This site on SepF, a bacterial cell division protein, asks a binder to cover exposed hydrophobic side chains while accommodating the acidic and basic ones among them, across both a helix face and a neighboring strand.

Target sequence: MMENAKAFFGLDLDITGSKQTTRPVAQISIIEPRSFLEAESIASLLLDRTPVLINLAHIDDHEGNRLLEFLAGSLFAIDGEMVRVSKLIYLTSPSSTAINYVEKSQ

Starting nanobody: QVQLVESGGGLVQAGGSLRLSCVVSGSNPRVFFPGWYRQAPGKQRELVAAINGEGSTYYVDSVKGRFTISKDNAKKTVYLQMNSLKPEDTADYFCNLYILDTRLRNVWGQGTQVTVSS

Every structure here is computed, and every verdict on binding is a prediction drawn from a modeled interface, not a measurement. Numbering is sequential along each chain rather than following an antibody scheme.

Initially, the nanobody's CDR1 and CDR2 loops meet the helix around target Glu69, while CDR3 reaches target Phe76 and pairs with the strand backbone. Each step alters the working design, the best binder so far.

Step 1 combines Arg30→Leu, Phe33→Gln and Leu104→Val, and the predicted effect is strongly negative. Beforehand, Arg30 hydrogen-bonds to target Asn65 and Tyr90, Phe33 lies against target Glu69 and Gly73, and Leu104 nestles among target Ala72, Phe76 and Met82. The variant cannot be placed reliably, so lost bonding and nonpolar cover are only plausible causes.

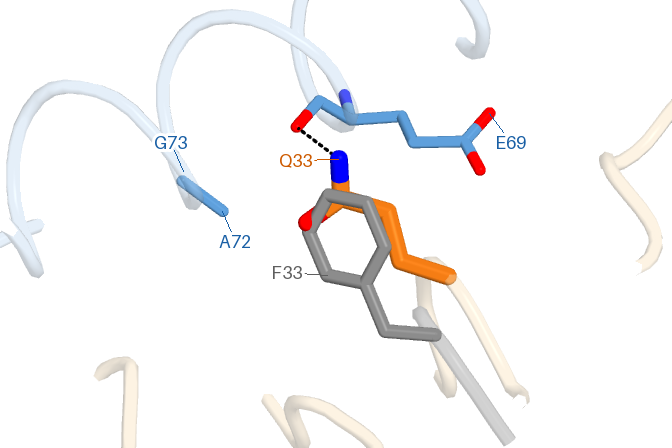
Phe33→Gln is shown with the old side chain gray, the new one orange, and target Glu69, Ala72 and Gly73 blue. Each close-up shows one of several predicted models, with close polar atoms joined by dashes; the text counts only contacts that most of the models share.

Step 2 tries Tyr98→His, Leu100→Val and Asp101→Phe in CDR3, with a large negative predicted effect. Tyr98 normally rests on target Phe76, and Leu100 on target Met82 and Tyr90, while Asp101 only grazes target Arg84. Histidine and valine may fall short of these surfaces, but no dependable pose emerges to confirm it.

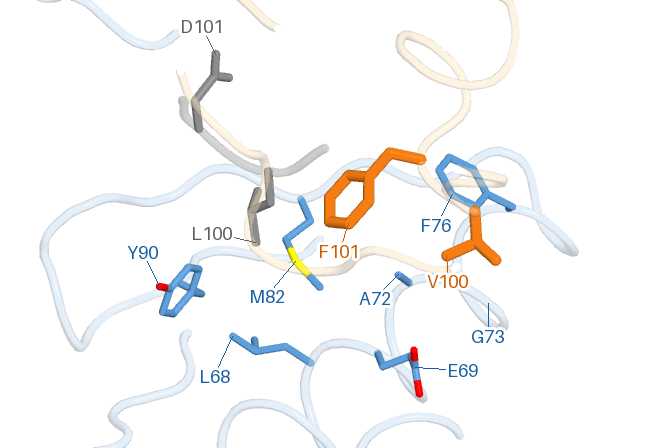
Leu100→Val and Asp101→Phe are overlaid on the earlier pose with target Phe76, Met82 and Tyr90.

For Phe32→Asp and Leu100→Phe in step 3, the prediction is sharply negative. The binder's position becomes uncertain. Phe32 ordinarily covers target Leu68, Glu69 and Ala72, so aspartate would replace a nonpolar ring with an acid beside another acid. A rigid ring at position 100 may also fit poorly.

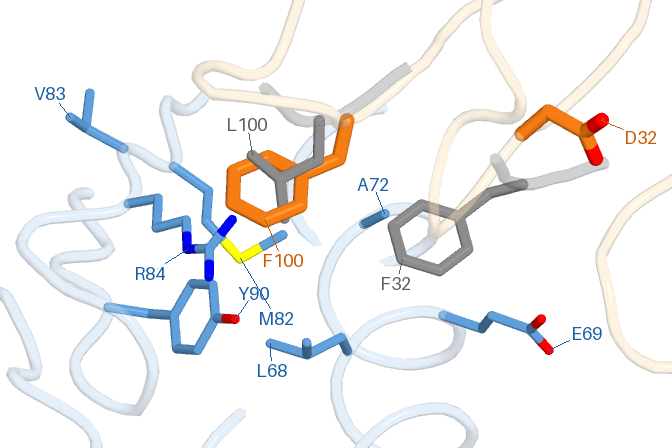
Leu100→Phe and Phe32→Asp appear with target Leu68, Glu69, Met82 and Tyr90.

Step 4 brings Arg30→Met, Tyr98→Lys and Leu100→Met. The predicted effect is positive, and all three enter the working design. Met100 keeps leucine's contacts with target Met82 and Tyr90 and extends to Val83 and Arg84, suggesting that a flexible, unbranched chain follows the strand better. Lys98 still leans on target Phe76, while Met30 retains target Leu68 but gives up arginine's hydrogen bonds. No substitution can be credited alone.

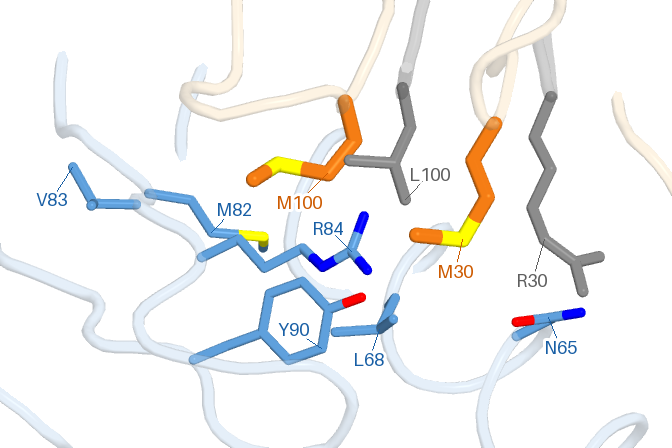
Leu100→Met and Arg30→Met are shown with target Leu68, Met82, Arg84 and Tyr90, the old binder overlaid on the new pose.

Phe32→Trp, Phe33→Val and Gly53→Pro make up step 5, whose predicted effect is strongly negative. In the working design both phenylalanines cover the helix, Phe33 also touches target Phe8 and Phe9, and the Gly53 backbone hydrogen-bonds to target Glu69. No trustworthy complex results. Resizing these side chains may spoil their fit, and proline has no backbone NH to donate.

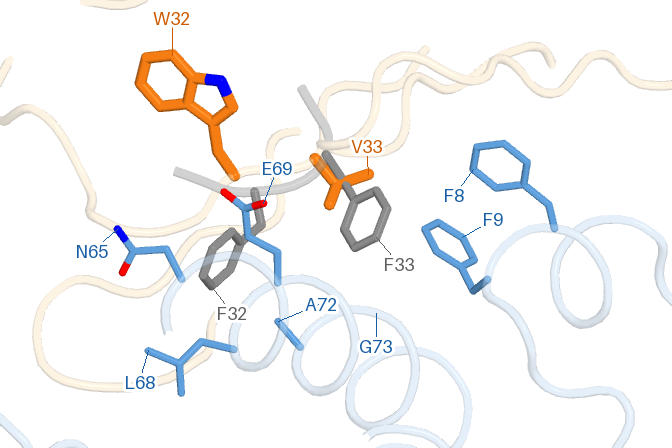
Phe33→Val and Phe32→Trp appear with target Phe8, Phe9, Leu68 and Glu69.

Step 6 introduces Pro34→Thr, Ala50→Ile and Thr102→Gly; the predicted effect is positive and the set is carried forward. Ile50 reaches target Phe9 as well as the Phe8 that alanine touches. Gly102 gives up packing on target Tyr101 but preserves the backbone hydrogen bond to target Arg84. Position 34 has no lasting contact either way. Elsewhere, binder Asn52 gains a hydrogen bond to target Glu69 and binder Phe33 reaches target Ala72, while binder Met30 leaves target Leu68. The benefit may come from the loops settling together.

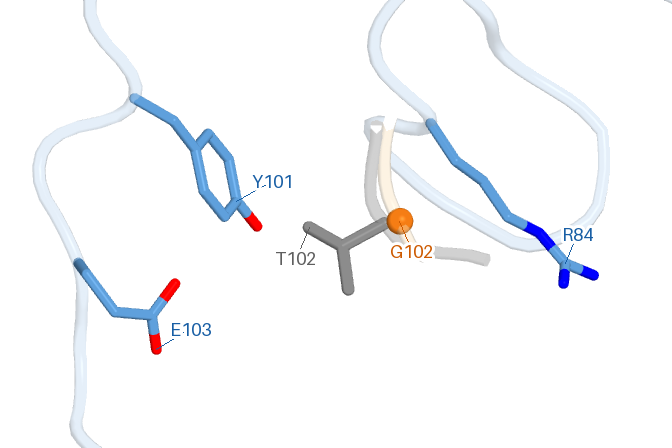
Thr102→Gly is shown beside target Arg84, Tyr101 and Glu103.

In step 7, Tyr58→Trp, Arg103→Asn and Leu104→Ile have a large negative predicted effect. Arg103 supplies a salt bridge to target Glu81 and a hydrogen bond to the backbone of target Ile99, which short, neutral asparagine is unlikely to replace. Tyr58, against target Asn4, Ala5 and Phe8, and Leu104, between helix and strand, change too, and the resulting pose is too uncertain to interpret.

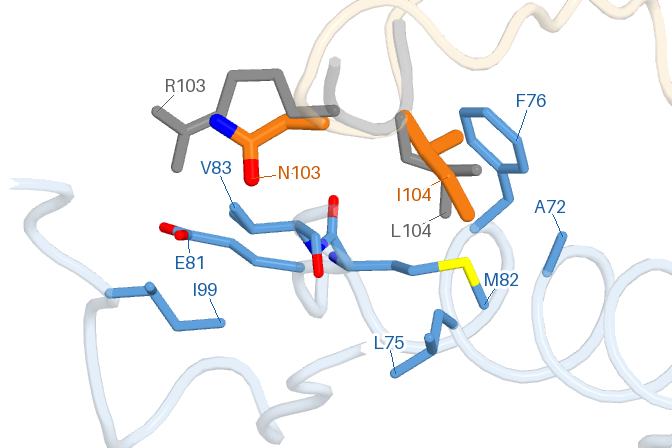
Leu104→Ile and Arg103→Asn are overlaid on the earlier pose with target Phe76, Glu81, Met82 and Ile99.

Step 8 joins Phe33→Ser and Gly53→Tyr with Leu104→Ile, and the prediction is heavily negative. No convincing pose is found. Serine removes a ring from the helix face, and tyrosine may crowd the backbone's approach to target Glu69. Isoleucine branches earlier than leucine and may fit less well among target Ala72, Leu75, Phe76 and Met82.

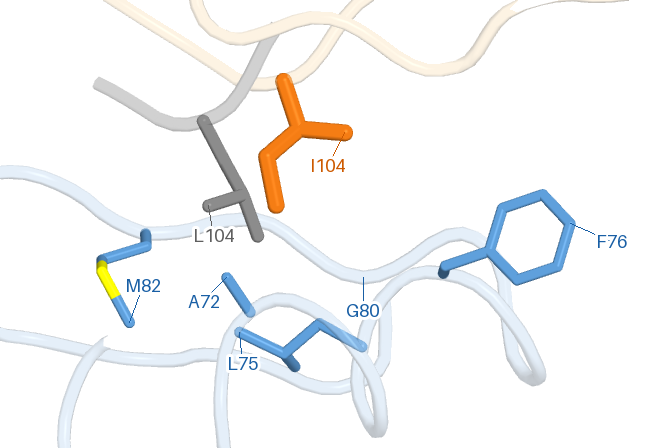
Leu104→Ile is shown among target Ala72, Leu75, Phe76 and Met82.

With Tyr58→Lys and Asn106→Gln, step 9 has a positive predicted effect, and both substitutions stay. Lys58 makes no persistent contact where tyrosine touches target Asn4, Ala5 and Phe8, and Gln106 meets target Phe76 just as asparagine does. The contacts do not explain the gain.

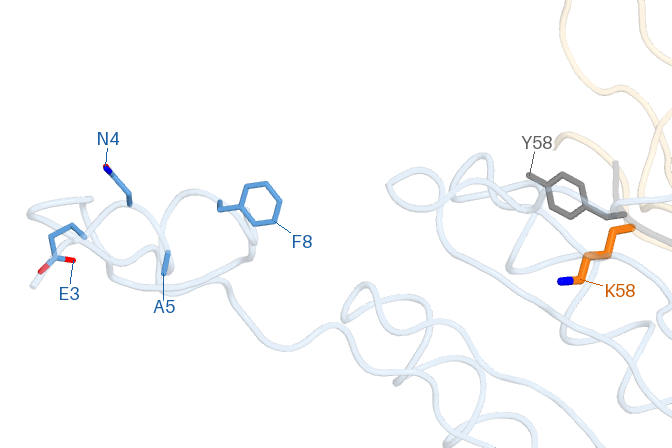
Lys58 and the tyrosine it replaces appear with target Glu3, Asn4, Ala5 and Phe8.

Step 10 tests Met30→Asp, Phe32→Met and Gly102→Arg. The predicted effect is strongly negative, despite new polar contacts. Asp30 forms a salt bridge with target Arg84, whereas methionine only brushes target Asn65, and Arg102 adds hydrogen bonds to target Tyr101 and the Arg84 backbone. Met32 keeps phenylalanine's partners. However, binder Phe33 loses target Ala72 and Gly73, and binder Gly53 loses its bond to target Glu69, suggesting that gains on the strand come at the helix's expense.

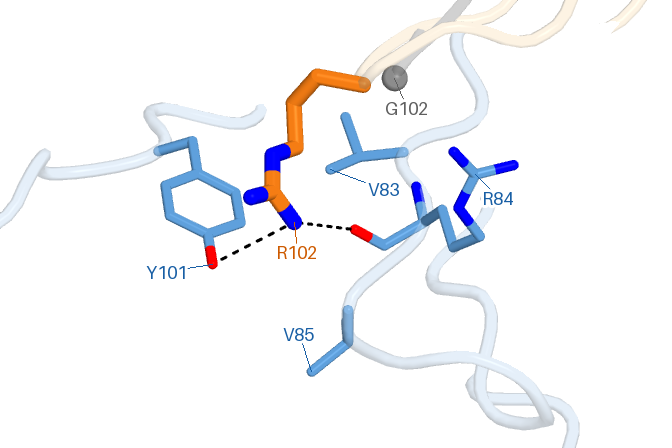
Gly102→Arg is shown with target Val83, Arg84, Val85 and Tyr101.

Glu54→Arg and Lys98→Arg, in step 11, give a sharply negative prediction. Glu54 hydrogen-bonds to target His62 and forms a salt bridge with target Arg66. Arg54 pairs with target Glu69 instead, but brings positive charge close to Arg66, a likely penalty. Position 98 remains against target Phe76.

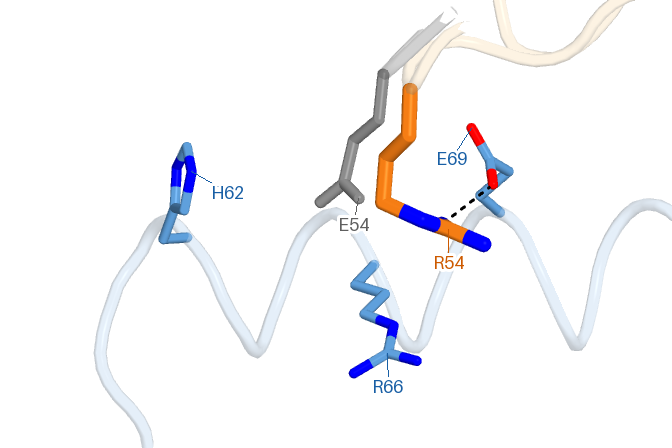
Glu54→Arg appears with target His62, Arg66 and Glu69.

Step 12 pairs Asn52→Val with Lys98→Glu, for a large negative predicted effect. Valine cannot reproduce asparagine's hydrogen bond to target Glu69, and Glu98 scarcely reaches target Phe76. Binder Phe33 and Gly53 also lose Glu69, and binder Glu54 loses its salt bridge, which suggests a broad loosening along the helix.

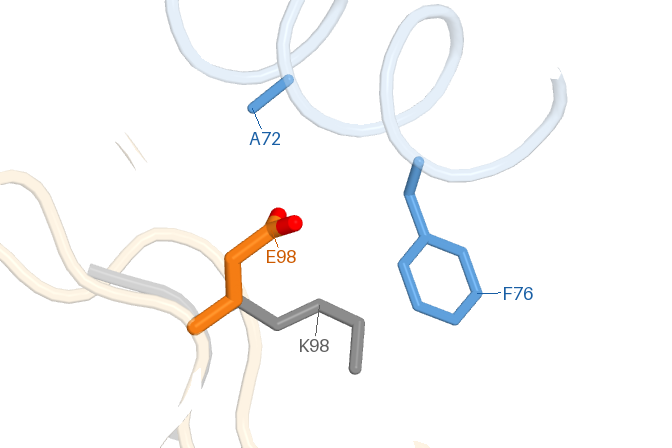
Lys98→Glu is shown beside target Ala72 and Phe76.

For step 13, Met100→Trp, Arg103→Pro and Leu104→Phe, the predicted effect is strongly negative. The original residues line the target strand from Glu81 to Arg84. Proline removes the charge that pairs with Glu81 and may distort the loop, while the rings may be too bulky. Without a reliable pose, this remains inference.

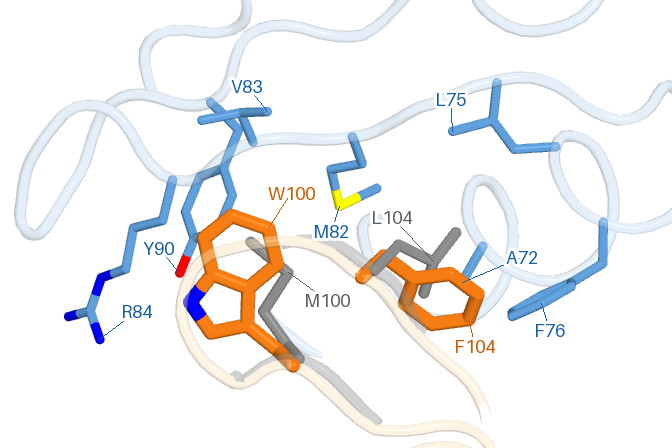
Leu104→Phe and Met100→Trp are overlaid on the earlier pose with target Leu75, Phe76, Met82 and Tyr90.

Step 14 makes Phe32→Val, Phe33→Met and Leu104→Arg, and the prediction is heavily negative. The binder sits differently: Val32 shifts toward target Gly73 and Phe76, and Met33 has no stable partner. Arg104 forms a salt bridge with target Asp79 but lacks leucine's packing and backbone bond with target Met82. A charge probably suits leucine's hydrophobic niche poorly.

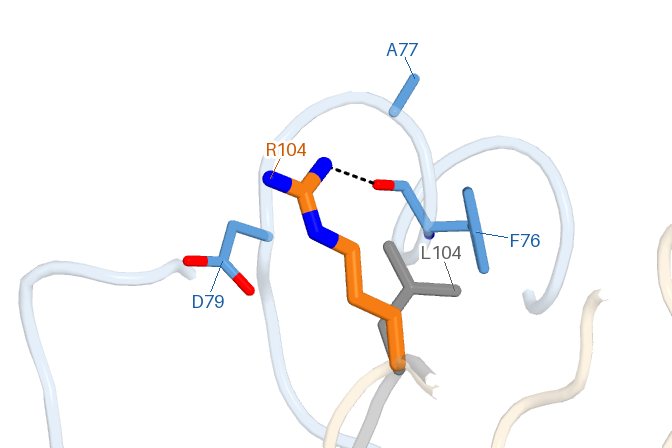
Leu104→Arg is shown with target Phe76, Ala77 and Asp79, the old binder overlaid on the new pose.

Asn52→Lys and Glu54→Gln follow in step 15, with a negative predicted effect. Lys52 only skims target Glu69, despite their opposite charges, and Gln54 keeps neither the hydrogen bond to target His62 nor the salt bridge to target Arg66. This patch appears to need suitable geometry as well as charge.

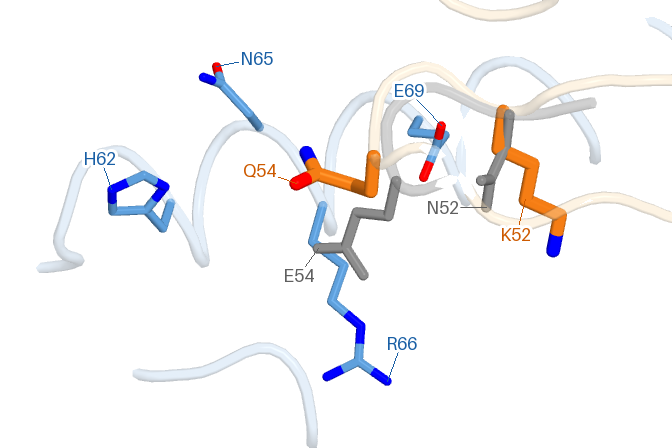
Glu54→Gln and Asn52→Lys appear with target His62, Asn65, Arg66 and Glu69.

Step 16 combines Phe32→Leu and Glu54→Asp; the predicted effect is strongly negative. Leu32 no longer reaches target Leu68. The shorter Asp54 loses target His62 and Arg66 and lies near the like charge of target Glu69, which also loses its hydrogen bond from binder Asn52. Reach seems to matter even when chemical character is preserved.

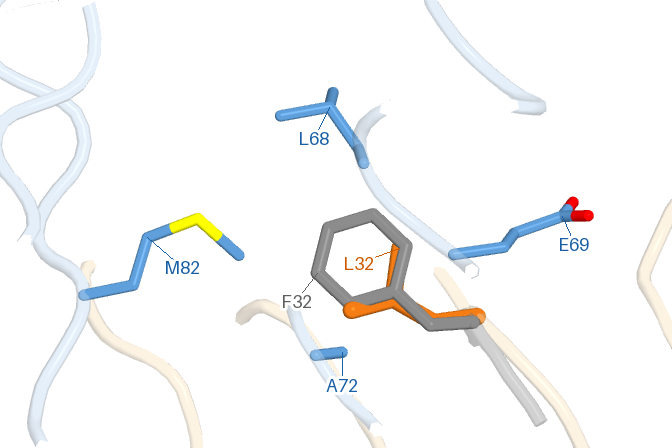
Phe32→Leu is shown with target Leu68, Glu69, Ala72 and Met82, the old binder overlaid on the new pose.

The best design overall is the one from step 9, carrying Arg30→Met, Pro34→Thr, Ala50→Ile, Tyr58→Lys, Tyr98→Lys, Leu100→Met, Thr102→Gly and Asn106→Gln. Their combined predicted effect is strongly positive relative to the start, and the interface is modeled with confidence.

Final sequence: QVQLVESGGGLVQAGGSLRLSCVVSGSNPMVFFTGWYRQAPGKQRELVAIINGEGSTKYVDSVKGRFTISKDNAKKTVYLQMNSLKPEDTADYFCNLKIMDGRLRQVWGQGTQVTVSS

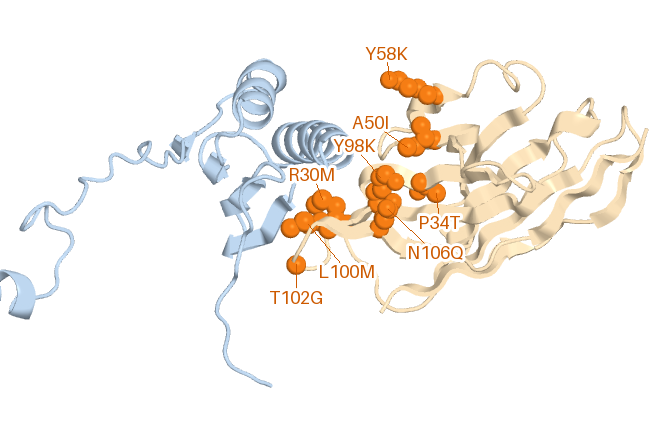
The final complex shows the target in pale blue and the binder in pale orange, with side chains that differ from the start as orange spheres.

The predictions favor a binder that holds helix and strand together, although each preference is inferred from grouped substitutions. On the helix, they favor phenylalanines at binder positions 32 and 33, Asn52 and the Gly53 backbone bonding to target Glu69, and a full-length glutamate at 54 for target His62 and Arg66. Along the strand, they favor flexible, nonpolar Met100, a small residue at 102 pairing backbones with target Arg84, and Arg103 opposite target Glu81. Binder Leu104 fills the hydrophobic space between helix and strand, with binder Lys98 and Gln106 against target Phe76. They disfavor replacing the two phenylalanines or Leu104, putting rings at 100, placing like charges beside target Arg66 or Glu69, and gaining new polar contacts at the cost of the hold on the helix.